# Nanobody side chains against aspartyl beta-hydroxylase

Target, aspartyl beta-hydroxylase from Hyphomicrobiales: MQCPDRLRLPLSFDADQLAADLVRLSATRWIDHFVTQNYEGSWSVIPLRAPAGARHPVKMIYADPTATDFEDTPMLAECPYFRAVLSSLACPLQAVRLMRLTPGSVIREHTDLDLSFERGSVRLHIPVITNAGVEFDLNRRRVIMEAGSCWYLRLSDPHRVANRGETDRVHLVIDAAVNDWVASLFAAAMRE

Starting nanobody, numbered sequentially along the chain: DVQLVESGGGLVQPGGSLRLSCAASGDISDILVLGWYRQAPGKQRELVATIYPKGDTEYADSVKGRFTISRDNAKNTVYLQMNSLRPEDTAVYYCNAAKYVFFDEMKTYWGQGTLVTVSS

This is the structural model for those sequences.
């Protein structure tokens, strides 16, 4: 199965309930990205699932290629709708993070290793709050994602993100292992 | 492209002290986390202490109050001050560094180790 670099999946979530869960989280839960040369402005994360035993913010928000077990963080317990969304995915979940990009902020063009369907790990994006000034470019072509939609993006290809709007952009970002359920979901998306 | 070199190990009597050093060189601009691990004969390697970018630290329960990790960023060196040493602290001690690029790429580096023997 040859997978395109972007797929809107046949999953749809209630944008108002996503936003309500976001509001439940304290502003102090946001953790800024520590390597500041890779972005301009503010790029921050709330970890909802992290490697088992991770307690320090650095261990909770960054990928660990040696991690085999993941667990929910206390922040996910505050979010009944995010829990329902994650429960609806019949696949092994890895890291799950809220990623925030504030007005005027830019994440420089880069690739993320081994994040593709063919490599067995996928990253799914569900916009929680977004705006018309958000620029998500993958392979130098814009992807427009509305709140509550669910997208596979092949982030092993070059991508950049900018928020040219006046409000925050927040995505629920889900890393998952490919299984038969994921493969069937992708096949269905590719048919229409 | 990152080299870690440990020093300061040796033989010490119970109750004594040692200070381990780990000098980092090479492409070190993105190293965010430094730490010490140890491996006793017949056992798995275990975390001893970690120091994070803002200077906050974590310790294994078995060494809390006796060991102190510190960092000299100007020298690209991390230290482990080991006080009140016990025979069960006998191990090869390894320096470890974690380098992060974006959220999704982490590389780890290990030194060759320095032996600490605590015995009378």

All structures and binding effects here are computed predictions, not measurements.

## Design 1

Q: What does Y100E, in the binder's CDR3, do?

A: It far outperforms the starting nanobody in silico and becomes the parent for the next design. The tyrosine rests against target V58 and Y62. Glutamate keeps Y62, trades V58 for V35 and hydrogen-bonds to target N38. A carboxylate is a good partner for that amide, which may explain the gain, though other contacts also rearrange.

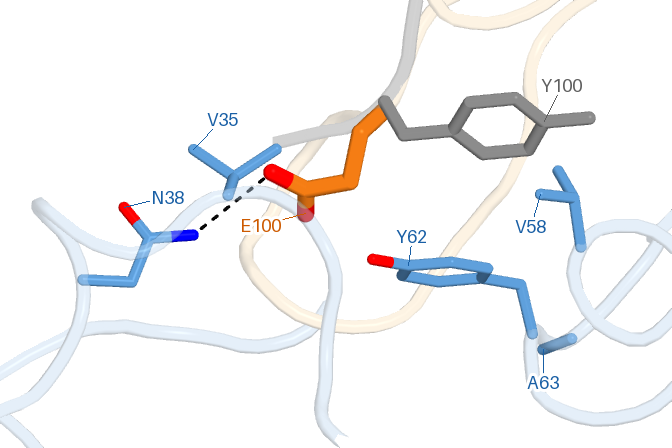
Y100E near target V35, N38, V58 and Y62, with the old side chain gray, the new one orange and target residues blue. Only one of the repeated predictions is pictured each time, with dashes for its possible hydrogen bonds; the discussion ignores those that don't recur across predictions.

## Design 2

Q: How do F103L and D104T, both in CDR3, fare together?

A: The pair is computed to be strongly unfavorable, so the parent stays. F103 lies among target N38, W43, I107, R108 and H110, and the smaller leucine loses the last two. Threonine hydrogen-bonds to target R97 and R123 but cannot form aspartate's salt bridges with them. Either loss could be responsible.

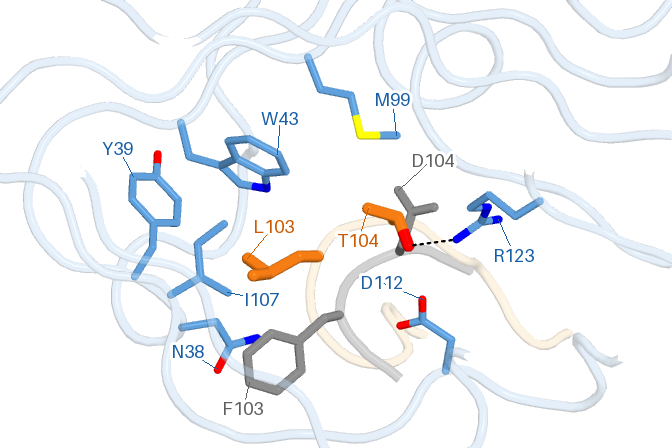
F103L and D104T with target N38, W43, I107 and R123.

## Design 3

Q: What follows from V33L in CDR1 with M106L in CDR3?

A: This design outperforms the parent in silico, and both swaps carry forward. Binder residue 33 shifts its contact from target V58 to K59. L106 adds V58 while keeping methionine's contact with target Y62 and its backbone hydrogen bond to A63. The leucines may fit this partly nonpolar surface more snugly, but their effects are not separated.

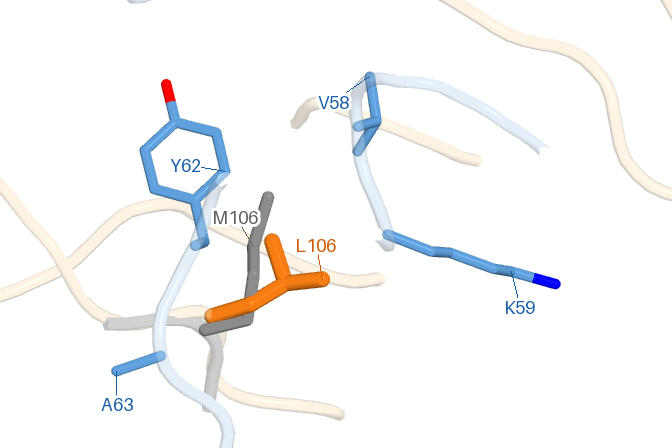
M106L with target V58, K59, Y62 and A63.

## Design 4

Q: What happens with Y52H in CDR2 and F103R in CDR3?

A: The result badly underperforms in silico and is dropped. In the parent, Y52 touches target H56 and V58, while F103 occupies the pocket by W43. The variant cannot be placed reliably, so its contacts are unknown. A positive charge may suit that largely aromatic and nonpolar pocket poorly, though the histidine could also contribute.

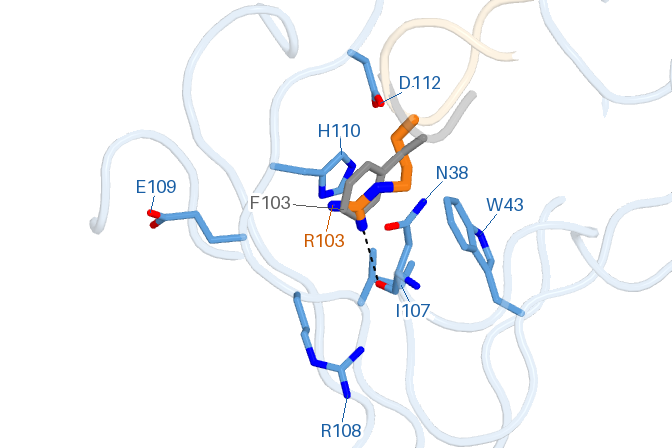
F103R with target N38, W43, I107 and H110.

## Design 5

Q: How do P53F and D56E in CDR2 combine with E100R and F103I in CDR3?

A: They are computed to be highly unfavorable, and none is kept. F53 gains target F34 and V58, and E56 retains the hydrogen bond to target H56. However, R100 loses glutamate's hydrogen bonds to target N38 and Y62, and I103 no longer reaches target R108. The CDR3 losses plausibly outweigh the CDR2 additions.

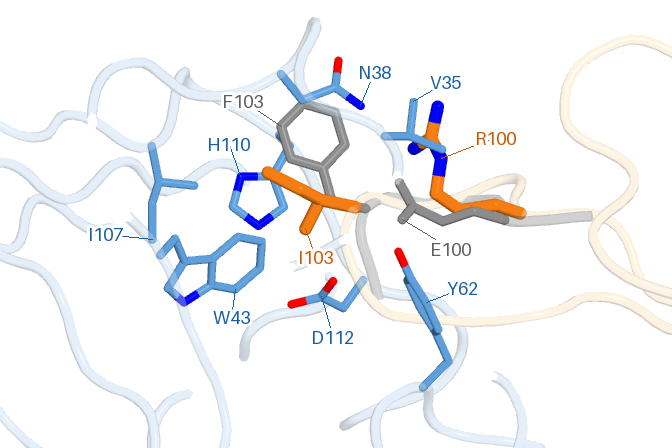
F103I and E100R with target N38, W43, Y62 and I107.

## Design 6

Q: What is the effect of F102N in CDR3?

A: The swap is computed to be favorable and joins the parent. Phenylalanine touches target D112 and L113, whereas asparagine touches only L113. Contacts alone do not explain the gain; perhaps a small polar group sits more comfortably than a greasy ring beside the target's aspartate.

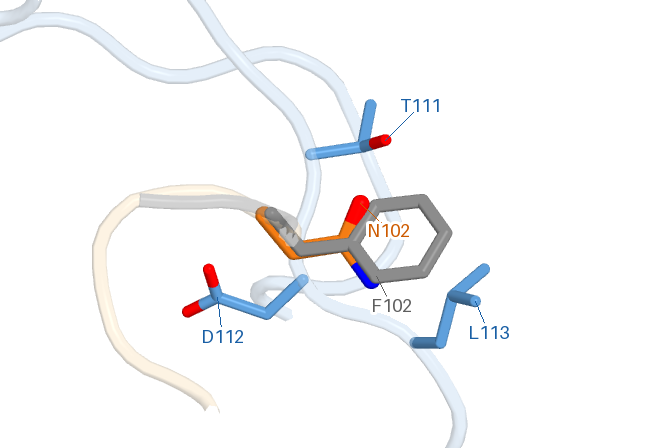
F102N with target T111, D112 and L113.

## Design 7

Q: What does D56E do alone in CDR2?

A: It is computed to be about neutral, and the parent keeps aspartate. Both acids hydrogen-bond to target H56. The longer glutamate also leans against that residue, to no evident benefit, so either length seems to serve.

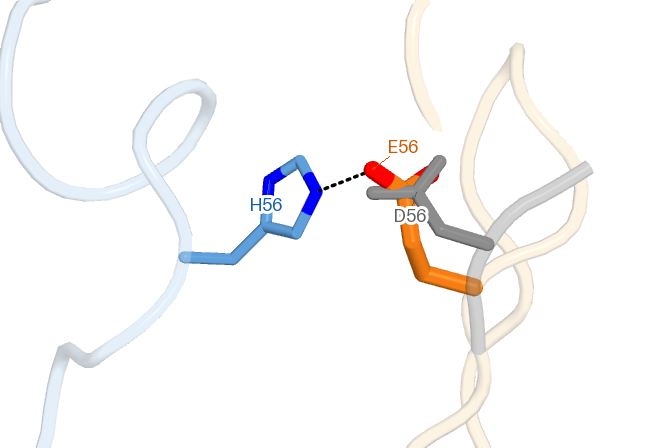
D56E with target H56.

## Design 8

Q: How does F103W in CDR3 compare with the parent?

A: Tryptophan underperforms in silico and is set aside. It keeps target N38, I107, R108 and H110 but loses W43. The larger ring may be unable to settle where phenylalanine does, suggesting that shape matters here as well as aromatic character.

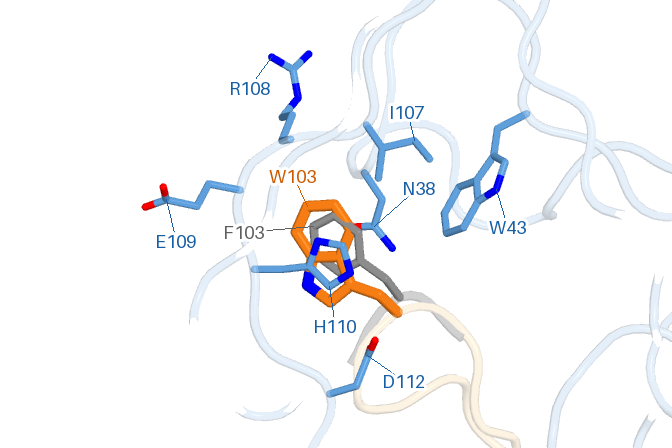
F103W with target N38, W43, I107, R108 and H110.

## Design 9

Q: What comes of E100K in CDR3?

A: This swap is computed to be sharply unfavorable, so glutamate stays. E100 accepts hydrogen bonds from target N38 and Y62, which lysine's ammonium group cannot do. The model finds no dependable binding arrangement for the variant. Taken with Design 5, this suggests that the site favors an acceptor over a positive charge.

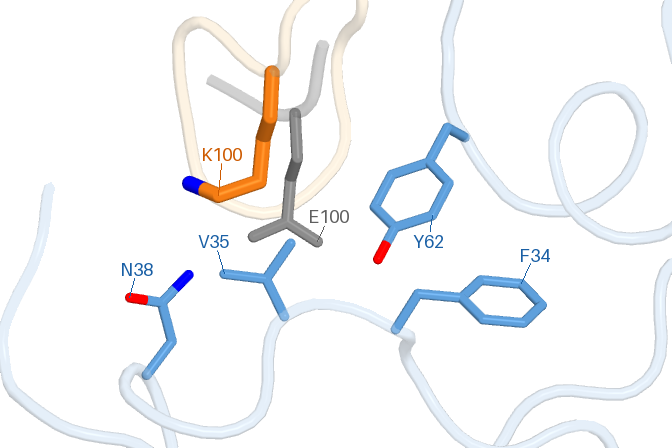
E100K with target F34, V35, N38 and Y62.

## Design 10

Q: How does the binder respond to D30N in CDR1, P53I in CDR2, and E105Q and T108R in CDR3?

A: It outperforms the parent in silico, and all four swaps are retained. N30 touches target V35 just as aspartate does. I53 reaches target F34, where proline has no stable contact. Q105 leaves target P65 for A63 and L113, hydrogen-bonding to the L113 backbone. Binder R108 forms a salt bridge with target D64 and lies along P65 and T66, while threonine has no lasting partner. Any of these additions could help.

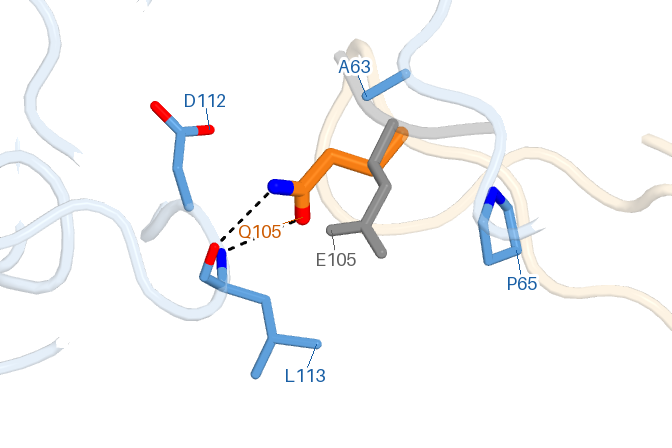
E105Q with target A63, P65, D112 and L113.

## Design 11

Q: What does K54R in CDR2 change?

A: It roughly matches the parent in silico and is not adopted. Lysine and arginine both rest against target F34, and either long side chain can presumably cover that ring.

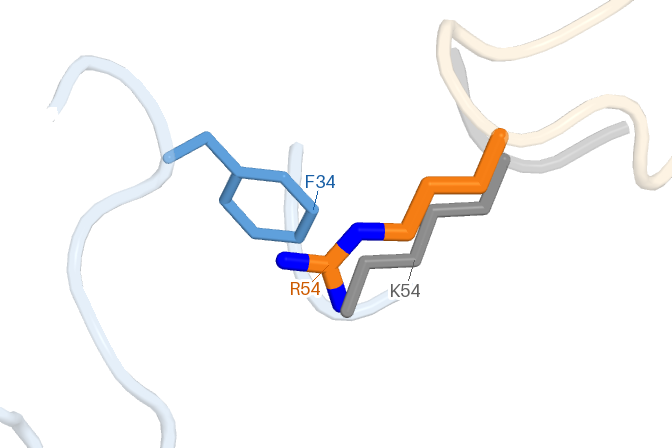
K54R with target F34.

## Design 12

Q: What results from T50K and Y52W in CDR2 with F103Y and R108K in CDR3?

A: The set underperforms by a wide margin in silico, leaving the parent unchanged. W52 adds target K59, and Y103 keeps phenylalanine's neighbors. K108 still pairs with target D64 but loses P65 and T66. Both new lysines sit near target K59, whose salt bridge with binder E58 disappears. Charge repulsion is a plausible cause, although the altered rings cannot be excluded.

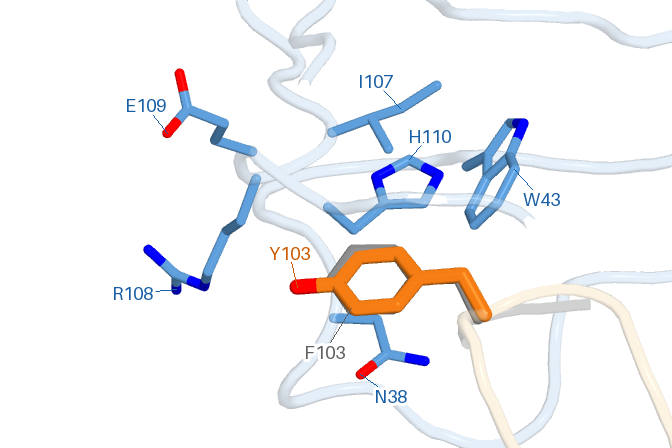
F103Y with target N38, W43, I107, R108 and H110.

## Design 13

Q: How do D104N and L106D in CDR3 perform?

A: Together they are computed to be unfavorable and are discarded. Both positions keep their backbone hydrogen bonds to target A63. N104 escapes the nearby negative charge of target D112 but forfeits the salt bridges to R97 and R123. D106 gives up leucine's contacts with target Y62 and D64 and puts an acid beside that aspartate. Either change could account for the decline.

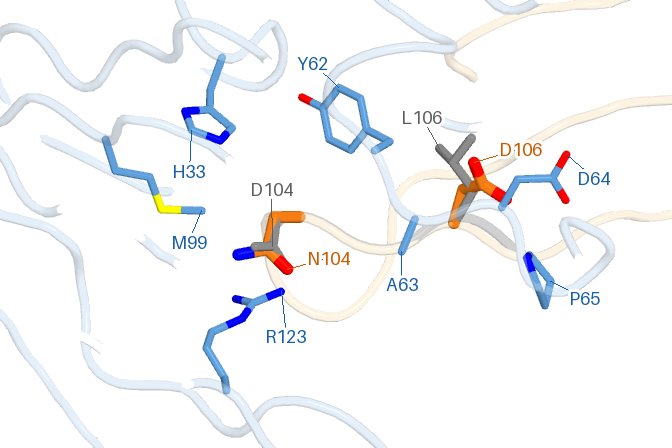
D104N and L106D with target Y62, A63, D64 and R123.

## Design 14

Q: What about N30D in CDR1 with Y52F in CDR2?

A: The computed effect is essentially neutral, so the parent stands. Binder residue 30 touches target V35 either way. F52 keeps target H56 and V58 and adds K59. Unless the swaps offset each other, neither the amide at 30 nor the hydroxyl at 52 seems important.

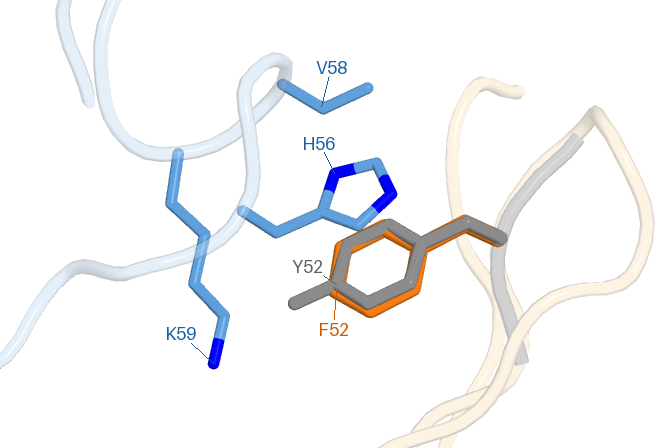
Y52F with target H56, V58 and K59.

## Design 15

Q: What do L34N in CDR1 and K54R in CDR2 do together?

A: The design ties with the parent in silico and is not carried forward. Binder residue 34 has no persistent target contact in either form, and R54 touches target F34 as lysine does. Binder E58 loses its salt bridge to target K59, but small contact gains elsewhere may compensate.

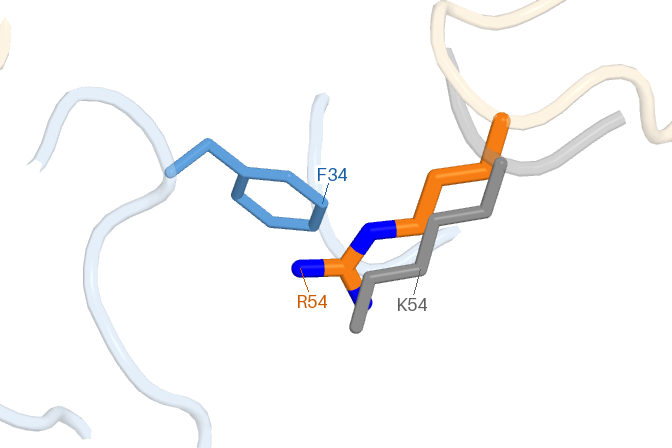
L34N's companion swap, K54R, with target F34.

## What the predictions favor

Design 10 is the best overall and far outperforms the starting nanobody in silico. It carries D30N, V33L, P53I, Y100E, F102N, E105Q, M106L and T108R.

Final sequence: DVQLVESGGGLVQPGGSLRLSCAASGDISNILLLGWYRQAPGKQRELVATIYIKGDTEYADSVKGRFTISRDNAKNTVYLQMNSLRPEDTAVYYCNAAKEVNFDQLKRYWGQGTLVTVSS

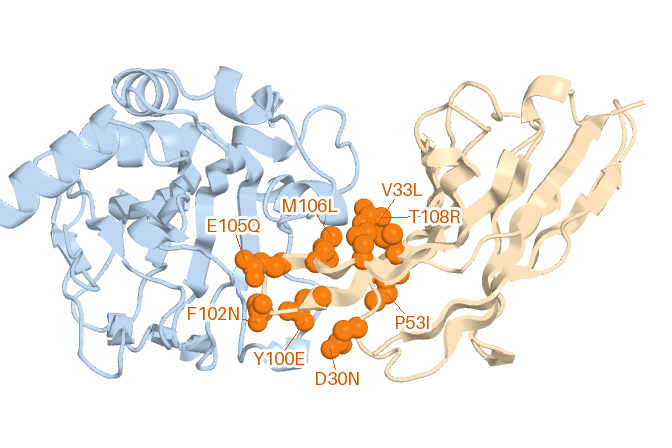
The whole final complex, with the target pale blue, the binder pale orange and side chains that differ from the start as orange spheres.

CDR3 carries much of the modelled interface. Single swaps give the firmest guidance: the predictions favor glutamate at binder position 100, facing target N38; asparagine over phenylalanine at 102; and phenylalanine over tryptophan at 103, beside target W43.

Grouped swaps suggest, less firmly, an acid at binder position 104 for target R97 and R123, glutamine at 105 for the L113 backbone, leucine at 106 against Y62, and arginine at 108 for D64. Nonpolar side chains at binder positions 33 and 53 appear to suit target K59 and F34, respectively. Binder positions 30, 34, 54 and 56 tolerate the alternatives tried in the neutral designs, and 52 appears to accept tyrosine or phenylalanine.

The predictions argue against a positive charge at binder position 100 and against replacing F103. More tentatively, they discourage neutralizing binder D104, adding lysines near target K59, or placing an acid beside target D64.